User: How can a small helical binder cover a surface where exposed hydrophobic side chains lie among charged and polar ones? The target is the Rho-GAP domain of rat unconventional myosin-IXa.

Target sequence: VELSRLTSEDRAVPLVVEKLINYIEMHGLYTEGIYRKSGSTNKIKELRQGLDTDAESVNLDDYNIHVIASVFKQWLRDLPNPLMTFELYEEFLRAMGLQERKETIRGVYSVIDQLSRTHLSTLERLIFHLVRIALQEDTNRMSANALAIVFAPCILRCPDTTDPLQSVQDISKTTTCVELIVVEQMNKY

Starting minibinder: SRRERNRILKRILKELFERFADVFDDEDDREFKEFFEKFLNSDEDHDEYALQYMVKMMRKALERL

Computed backbone of the complex, before any changes:
């Protein structure tokens, strides 16, 4: 289901996103390896089906925190148009090719400003969440780099390509792009 | 040249794996990491199909995280 179908004038961020993030911030902020460690595959399928059927009725207390985190990553990955969108993918990668860090940062944020309201609001909620996790790295062992590694494939997805060299270069650039955004938001504190 | 391109691809893939290795520290990732390390540290000139397979494996491993 497209992100725009899950939002409205009164709800800029999908209910599922808020429910999962709020729970993880309440119960998982200090969990070692949050978003890196995987949960039970069967429990992930169960929770995912429950959220797709009726998200409001799901009791997240029934699930291990790593299952909840895995479901959130999978939910992001399964968006038909990724959070940072296919349309802007090449713009993000072009910004990452700029030589000076300050130019790269400005370029990336200029591309972010082109996102629709729904995508922008949801990305902001996610980035702020990742910052909160990264700030507790001493306990949870998740750096901005580690979070970027696990989230870039979910939100800044490479379009299909047959060129292996391009694919590897894109993985590096997309990961660094997400890391840059998290680090820049961390530095504002 | 194709041979030079393959050598560049392997070098970049090795650098990427070294950056990403600490994220793959779950017990379920051990075989993946050992396989990748043996491949990347080999002195063999790998053909493009072997390298393409390794790129595909890296992408799949990242998607599983």
């Amino acid at each position: 289901v497209e992100l725009s179908r899950l939002t409205s004038e009164d709800r800029a961020v999908p209910l599922v996103v808020e429910k999962l993030i709020n729970y993880i911030e309440m119960h998982g902020l200090y969990t070692e390896g949050i978003y890196r460690k995987s949960g039970s595959t069967n429990k992930i399928k169960e929770l995912r089906q429950g959220l797709d059927t009726d998200a409001e009725s799901v009791n997240l207390d029934d699930y291990n925190i790593h299952v909840i985190a895995s479901v959130f990553k999978q939910w992001l990955r399964d968006l038909p148009n990724p959070l940072m969108t296919f349309e802007l993918y090449e713009e993000f990668l072009r910004a990452m090719g700029l030589q000076e860090r300050k130019e790269t940062i400005r370029g990336v944020y200029s591309v972010i400003d082109q996102l629709s309201r729904t995508h922008l609001s949801t990305l902001e909620r996610l980035i702020f969440h990742l910052v909160r996790i990264a700030l507790q790295e001493d306990t949870n062992r998740m750096s901005a780099n580690a979070l970027a590694i696990v989230f870039a494939p979910c939100i800044l997805r490479c379009p299909d390509t047959t060129d292996p060299l391009q694919s590897v270069q894109d993985i590096s650039k997309t990961t660094t792009c997400v890391e840059l955004i998290v680090v820049e938001q961390m530095n504002k504190y | 040249s194709r041979r030079e391109r393959n050598r560049i691809l392997k070098r970049i893939l090795k650098e990427l794996f070294e950056r990403f290795a600490d994220v793959f520290d779950d017990e379920d990732d051990r075989e993946f990491k050992e396989f990748f390390e043996k491949f990347l540290n080999s002195d063999e000139d790998h053909d493009e199909y072997a390298l393409q397979y390794m790129v595909k494996m890296m992408r799949k491993a990242l998607e599983r995280l």

Reply: It has to bury the greasy patches while leaving polar groups with partners or water. Here binder helices 1 and 3 face the target. All structures and binding changes described are computed predictions, not measurements. Each variant carries one binder substitution and is compared with the reference, the best design so far.

User: What does L62->A do in helix 3?

Reply: It is predicted to weaken binding. Leucine rests against target I171, whereas alanine only grazes target P153, and binder F20 also loses contact with I171. The shorter side chain probably leaves hydrophobic surface uncovered. The starting design remains the reference.

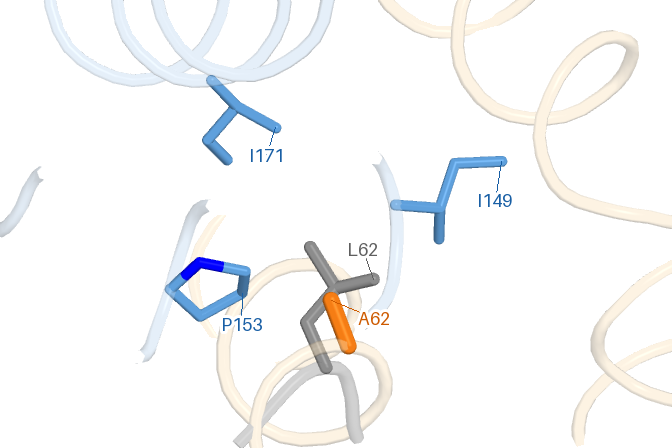
L62->A near target I149, P153 and I171, with the old side chain in gray, the new one in orange and target residues in blue. These views use one predicted model apiece and draw its polar contacts as dashes; a bond that most other predictions lack is treated as absent in the text.

User: And V23->E, in helix 1?

Reply: Affinity is expected to be greatly reduced, so valine stays. V23 nestles against target R36, A146 and I149. Glutamate keeps those neighbors and adds a salt bridge to R36, but that probably cannot repay the cost of taking a carboxylate out of water beside alanine and isoleucine.

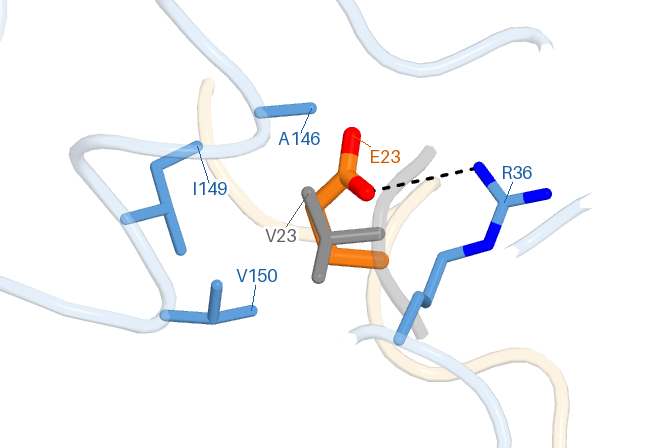
V23->E with target R36, A146, I149 and V150.

User: What about L65->W, at the binder's C-terminus?

Reply: This variant is predicted to impair binding and is dropped. Both residues hydrogen-bond through their backbone to target K73, but tryptophan loses leucine's contact with target V150. Elsewhere, binder L16 gains target V168 while binder R59 loses target I171. The broad ring may fit less comfortably than leucine.

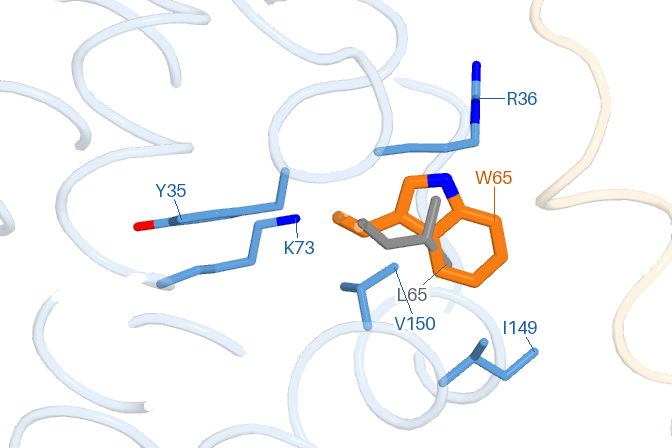
L65->W with target Y35, R36, K73, I149 and V150.

User: How does I12->A fare in helix 1?

Reply: It is predicted to strengthen binding and becomes the reference. Isoleucine leans on target V168, while alanine merely brushes it and L165. Binder L16 now reaches V168, and binder L9 lets go of it. Removing bulk may let the helix settle differently, although the contacts alone do not establish why that helps.

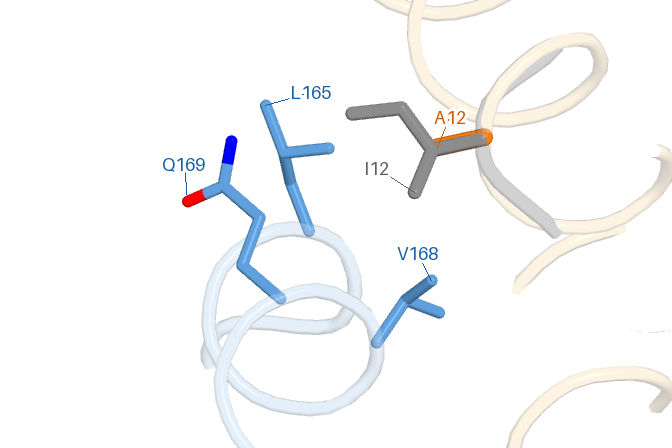
I12->A with target L165, V168 and Q169.

User: With A12 in place, what happens with F20->H?

Reply: Binding is predicted to diminish sharply, and the reference stands. In helix 1, phenylalanine lies against target I149, I171 and T175. Histidine keeps I149 and hydrogen-bonds to T175 but loses I171. Binder R19 also loses target N145 and T175, and binder D25 loses its packing against target R36. A polar ring seems poorly suited to this largely nonpolar spot.

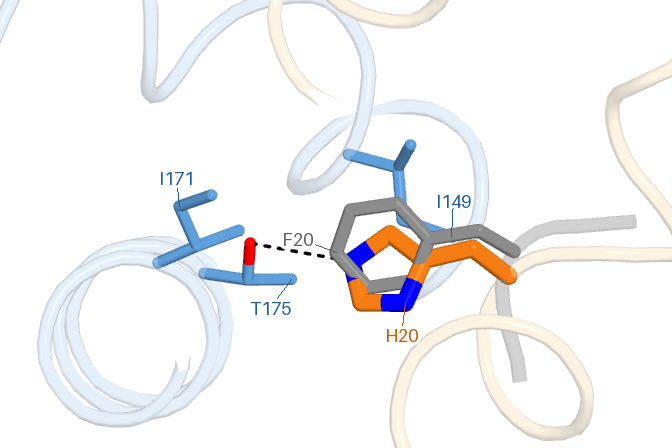
F20->H with target I149, I171 and T175.

User: What does E63->L change in helix 3?

Reply: Predicted binding is about the same, so glutamate stays. The hydrogen bond between its backbone and target R77 disappears, and leucine only skims R77 and target P153. Neither side chain appears to contribute much.

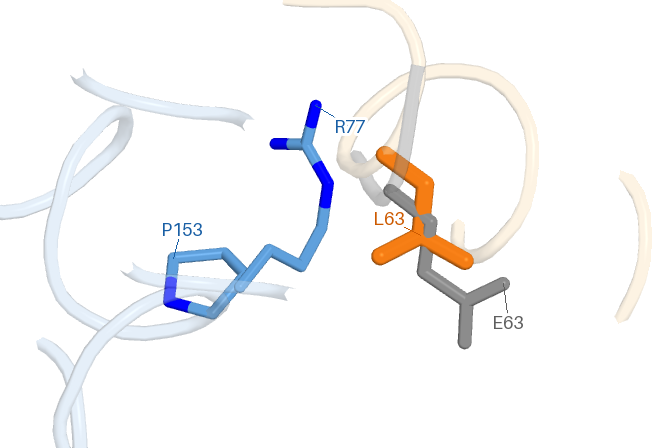
E63->L with target R77 and P153.

User: And Q52->M, on the same helix?

Reply: Expected affinity is essentially unchanged, as is the reference. Glutamine and methionine both touch target P164, suggesting that a flexible chain of this length serves whether or not its tip is polar.

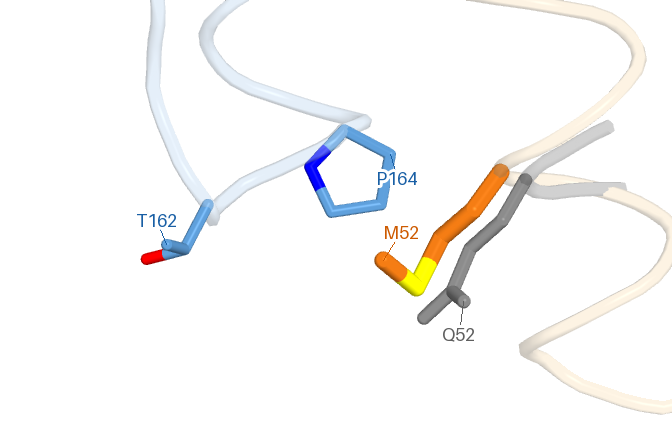
Q52->M with target T162 and P164.

User: How does L65->W behave in the design carrying A12?

Reply: Again it is predicted to weaken binding, and leucine stays. This time tryptophan keeps both the backbone hydrogen bond to target K73 and the V150 contact, and adds target I149, while binder D25 loses its packing against target R36. Losing V150 therefore cannot explain both results. The larger ring may disturb its surroundings, but the contacts reveal no common cause.

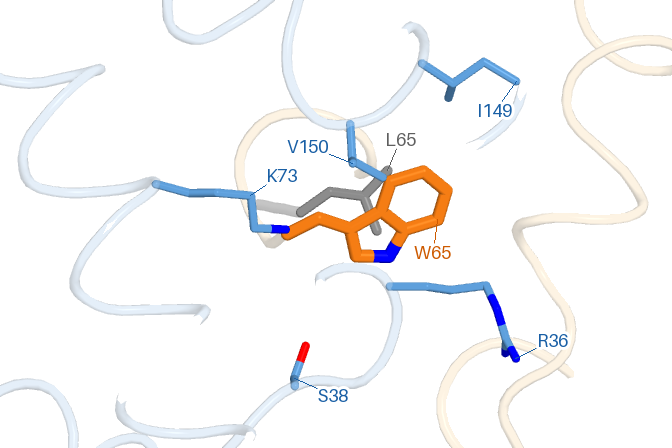
L65->W with target R36, S38, K73, I149 and V150.

User: What about reversing a charge in helix 1 with R19->E?

Reply: That is expected to reduce affinity and is not kept. Arginine hydrogen-bonds to target N145 and T176, lies along T175 and forms a salt bridge with E179. Glutamate gives these up, only just reaching target N145 and I149. It likely lacks the length, hydrogen-bond donors and positive charge that suit this polar patch.

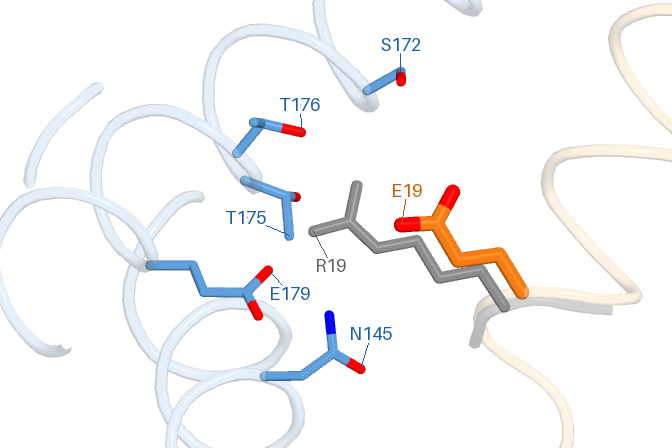
R19->E with target N145, S172, T175, T176 and E179.

User: What does F20->Y do?

Reply: It is predicted to impair binding severely, leaving the reference as it is. Tyrosine preserves the contacts with target I149, I171 and T175 and adds hydrogen bonds to T175 and the I171 backbone. A salt bridge between binder R59 and target D160 is lost. As with histidine, the new bonding may not compensate for burying a polar group, and the hydroxyl may also crowd the site.

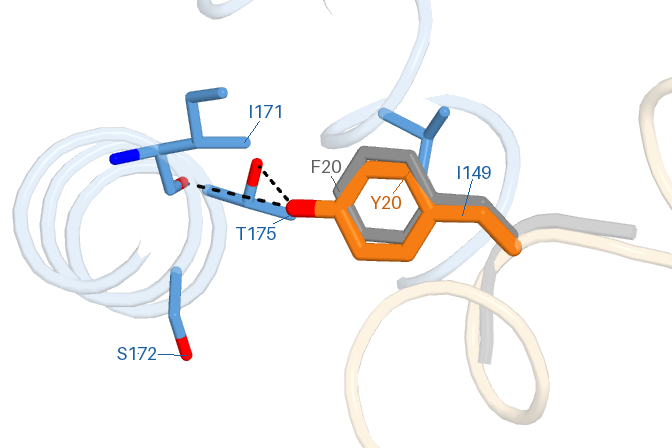
F20->Y with target I149, I171, S172 and T175.

User: And F20->M?

Reply: Predicted binding holds about level, so phenylalanine is retained. Methionine covers target I149 and T175, though not I171. Set beside histidine and tyrosine, this suggests that nonpolar character matters more here than an aromatic ring.

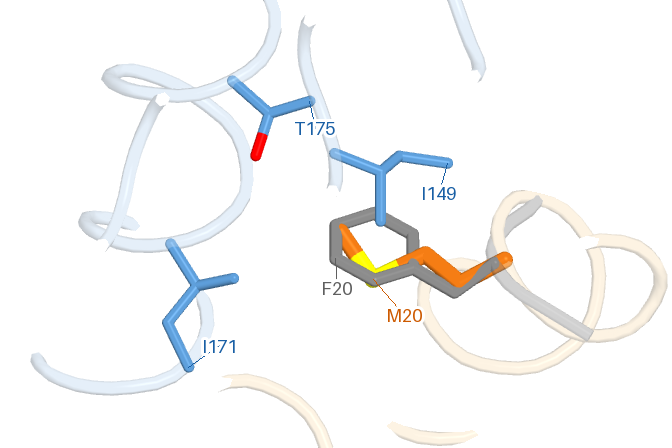
F20->M with target I149, I171 and T175.

User: How does V23->F turn out?

Reply: Binding is predicted to weaken greatly, so valine remains. Phenylalanine keeps target R36, A146 and I149 and adds a backbone hydrogen bond to R36. However, binder R19 trades target N145 for S172, binder D25 loses its packing against R36, and binder R59 loses its salt bridge to target D160. The ring is probably too large and displaces its neighbors. Together with glutamate, it points to a need for something compact and nonpolar.

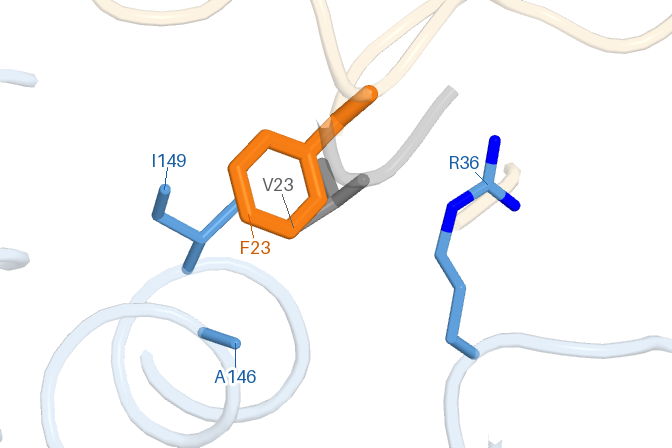
V23->F with target R36, A146 and I149.

User: What happens with L9->T, early in helix 1?

Reply: This is predicted to boost binding, and the variant carrying A12 and T9 becomes the reference. Threonine touches target P164 and L165, as leucine does. Elsewhere, binder R5 gains target L165 and binder L13 gains target V168, while binder V55, R59 and L62 lose target V168, D160 and I171 respectively. Binder E48 also approaches the like-charged target D163. The smaller residue may let the helices reseat, but these mixed changes give no clear explanation.

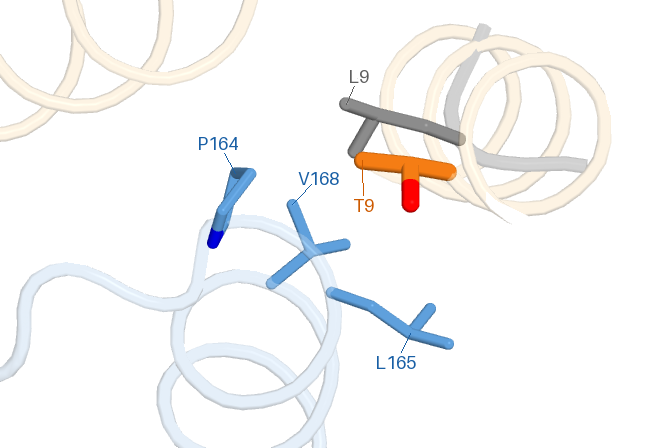
L9->T with target P164, L165 and V168.

User: And K56->R, in helix 3?

Reply: No real change in binding is predicted, and lysine stays. Neither residue makes a lasting contact with the target, and the charge is conserved.

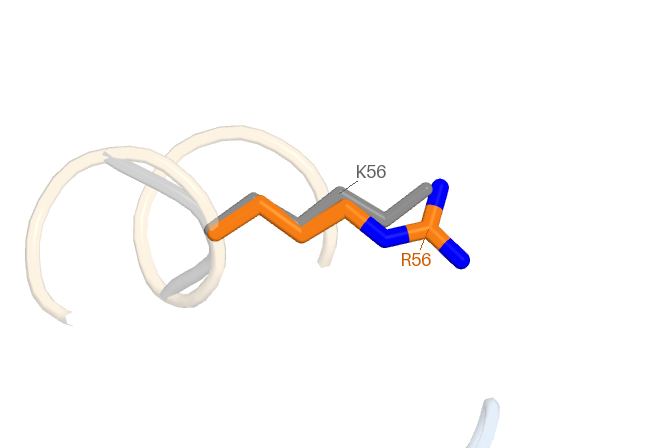
K56->R, with no target residue close enough to be drawn.

User: What does L62->F do?

Reply: It is expected to reduce affinity substantially and is not adopted. In this reference leucine sits against target P153, whereas phenylalanine makes only glancing contact with target I149, P153 and I171. Given the alanine result, leucine probably offers a fit that neither a stub nor a rigid ring reproduces.

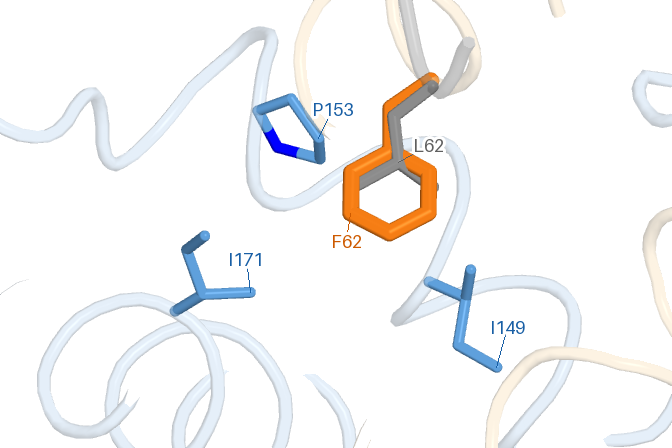
L62->F with target I149, P153 and I171.

User: Which design comes out best overall?

Reply: The one carrying I12->A and L9->T. It is predicted to bind far more strongly than the starting design, with a confidently modelled interface.

Final minibinder: SRRERNRITKRALKELFERFADVFDDEDDREFKEFFEKFLNSDEDHDEYALQYMVKMMRKALERL

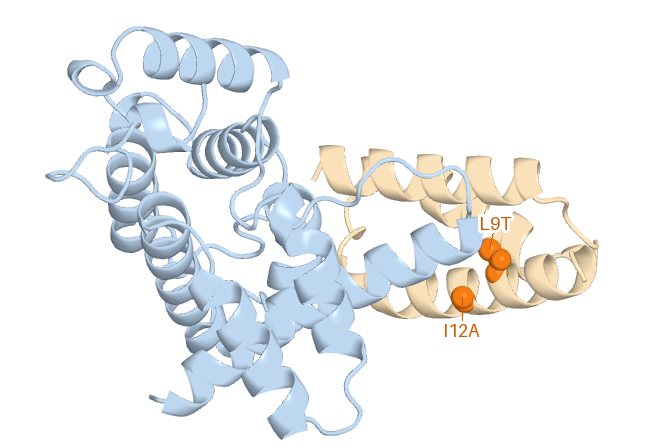
The final complex, with the target in pale blue, the binder in pale orange and side chains that differ from the start as orange spheres.

User: What does this target want from a binder?

Reply: The predictions favor a closely fitted hydrophobic core with matching charges around it. Binder position 20 suits phenylalanine or methionine against target I149 and T175, and position 23 suits compact valine beside target A146. Leucine is preferred at 62 and 65, near target P153 and V150. Smaller residues at 9 and 12 are favored near target L165, with binder L13 and L16 covering target V168.

At the edge, binder R19 suits target N145, T176 and E179. Binder R5 and D25 pair with target D163 and R36, though neither is varied here. Positions 52, 56 and 63 tolerate the substitutions tried.

The predictions argue against polar groups at 20, an acid at 19 or 23, alanine at 62, and large rings at 23, 62 or 65. An added hydrogen bond or salt bridge does not by itself signal stronger predicted binding.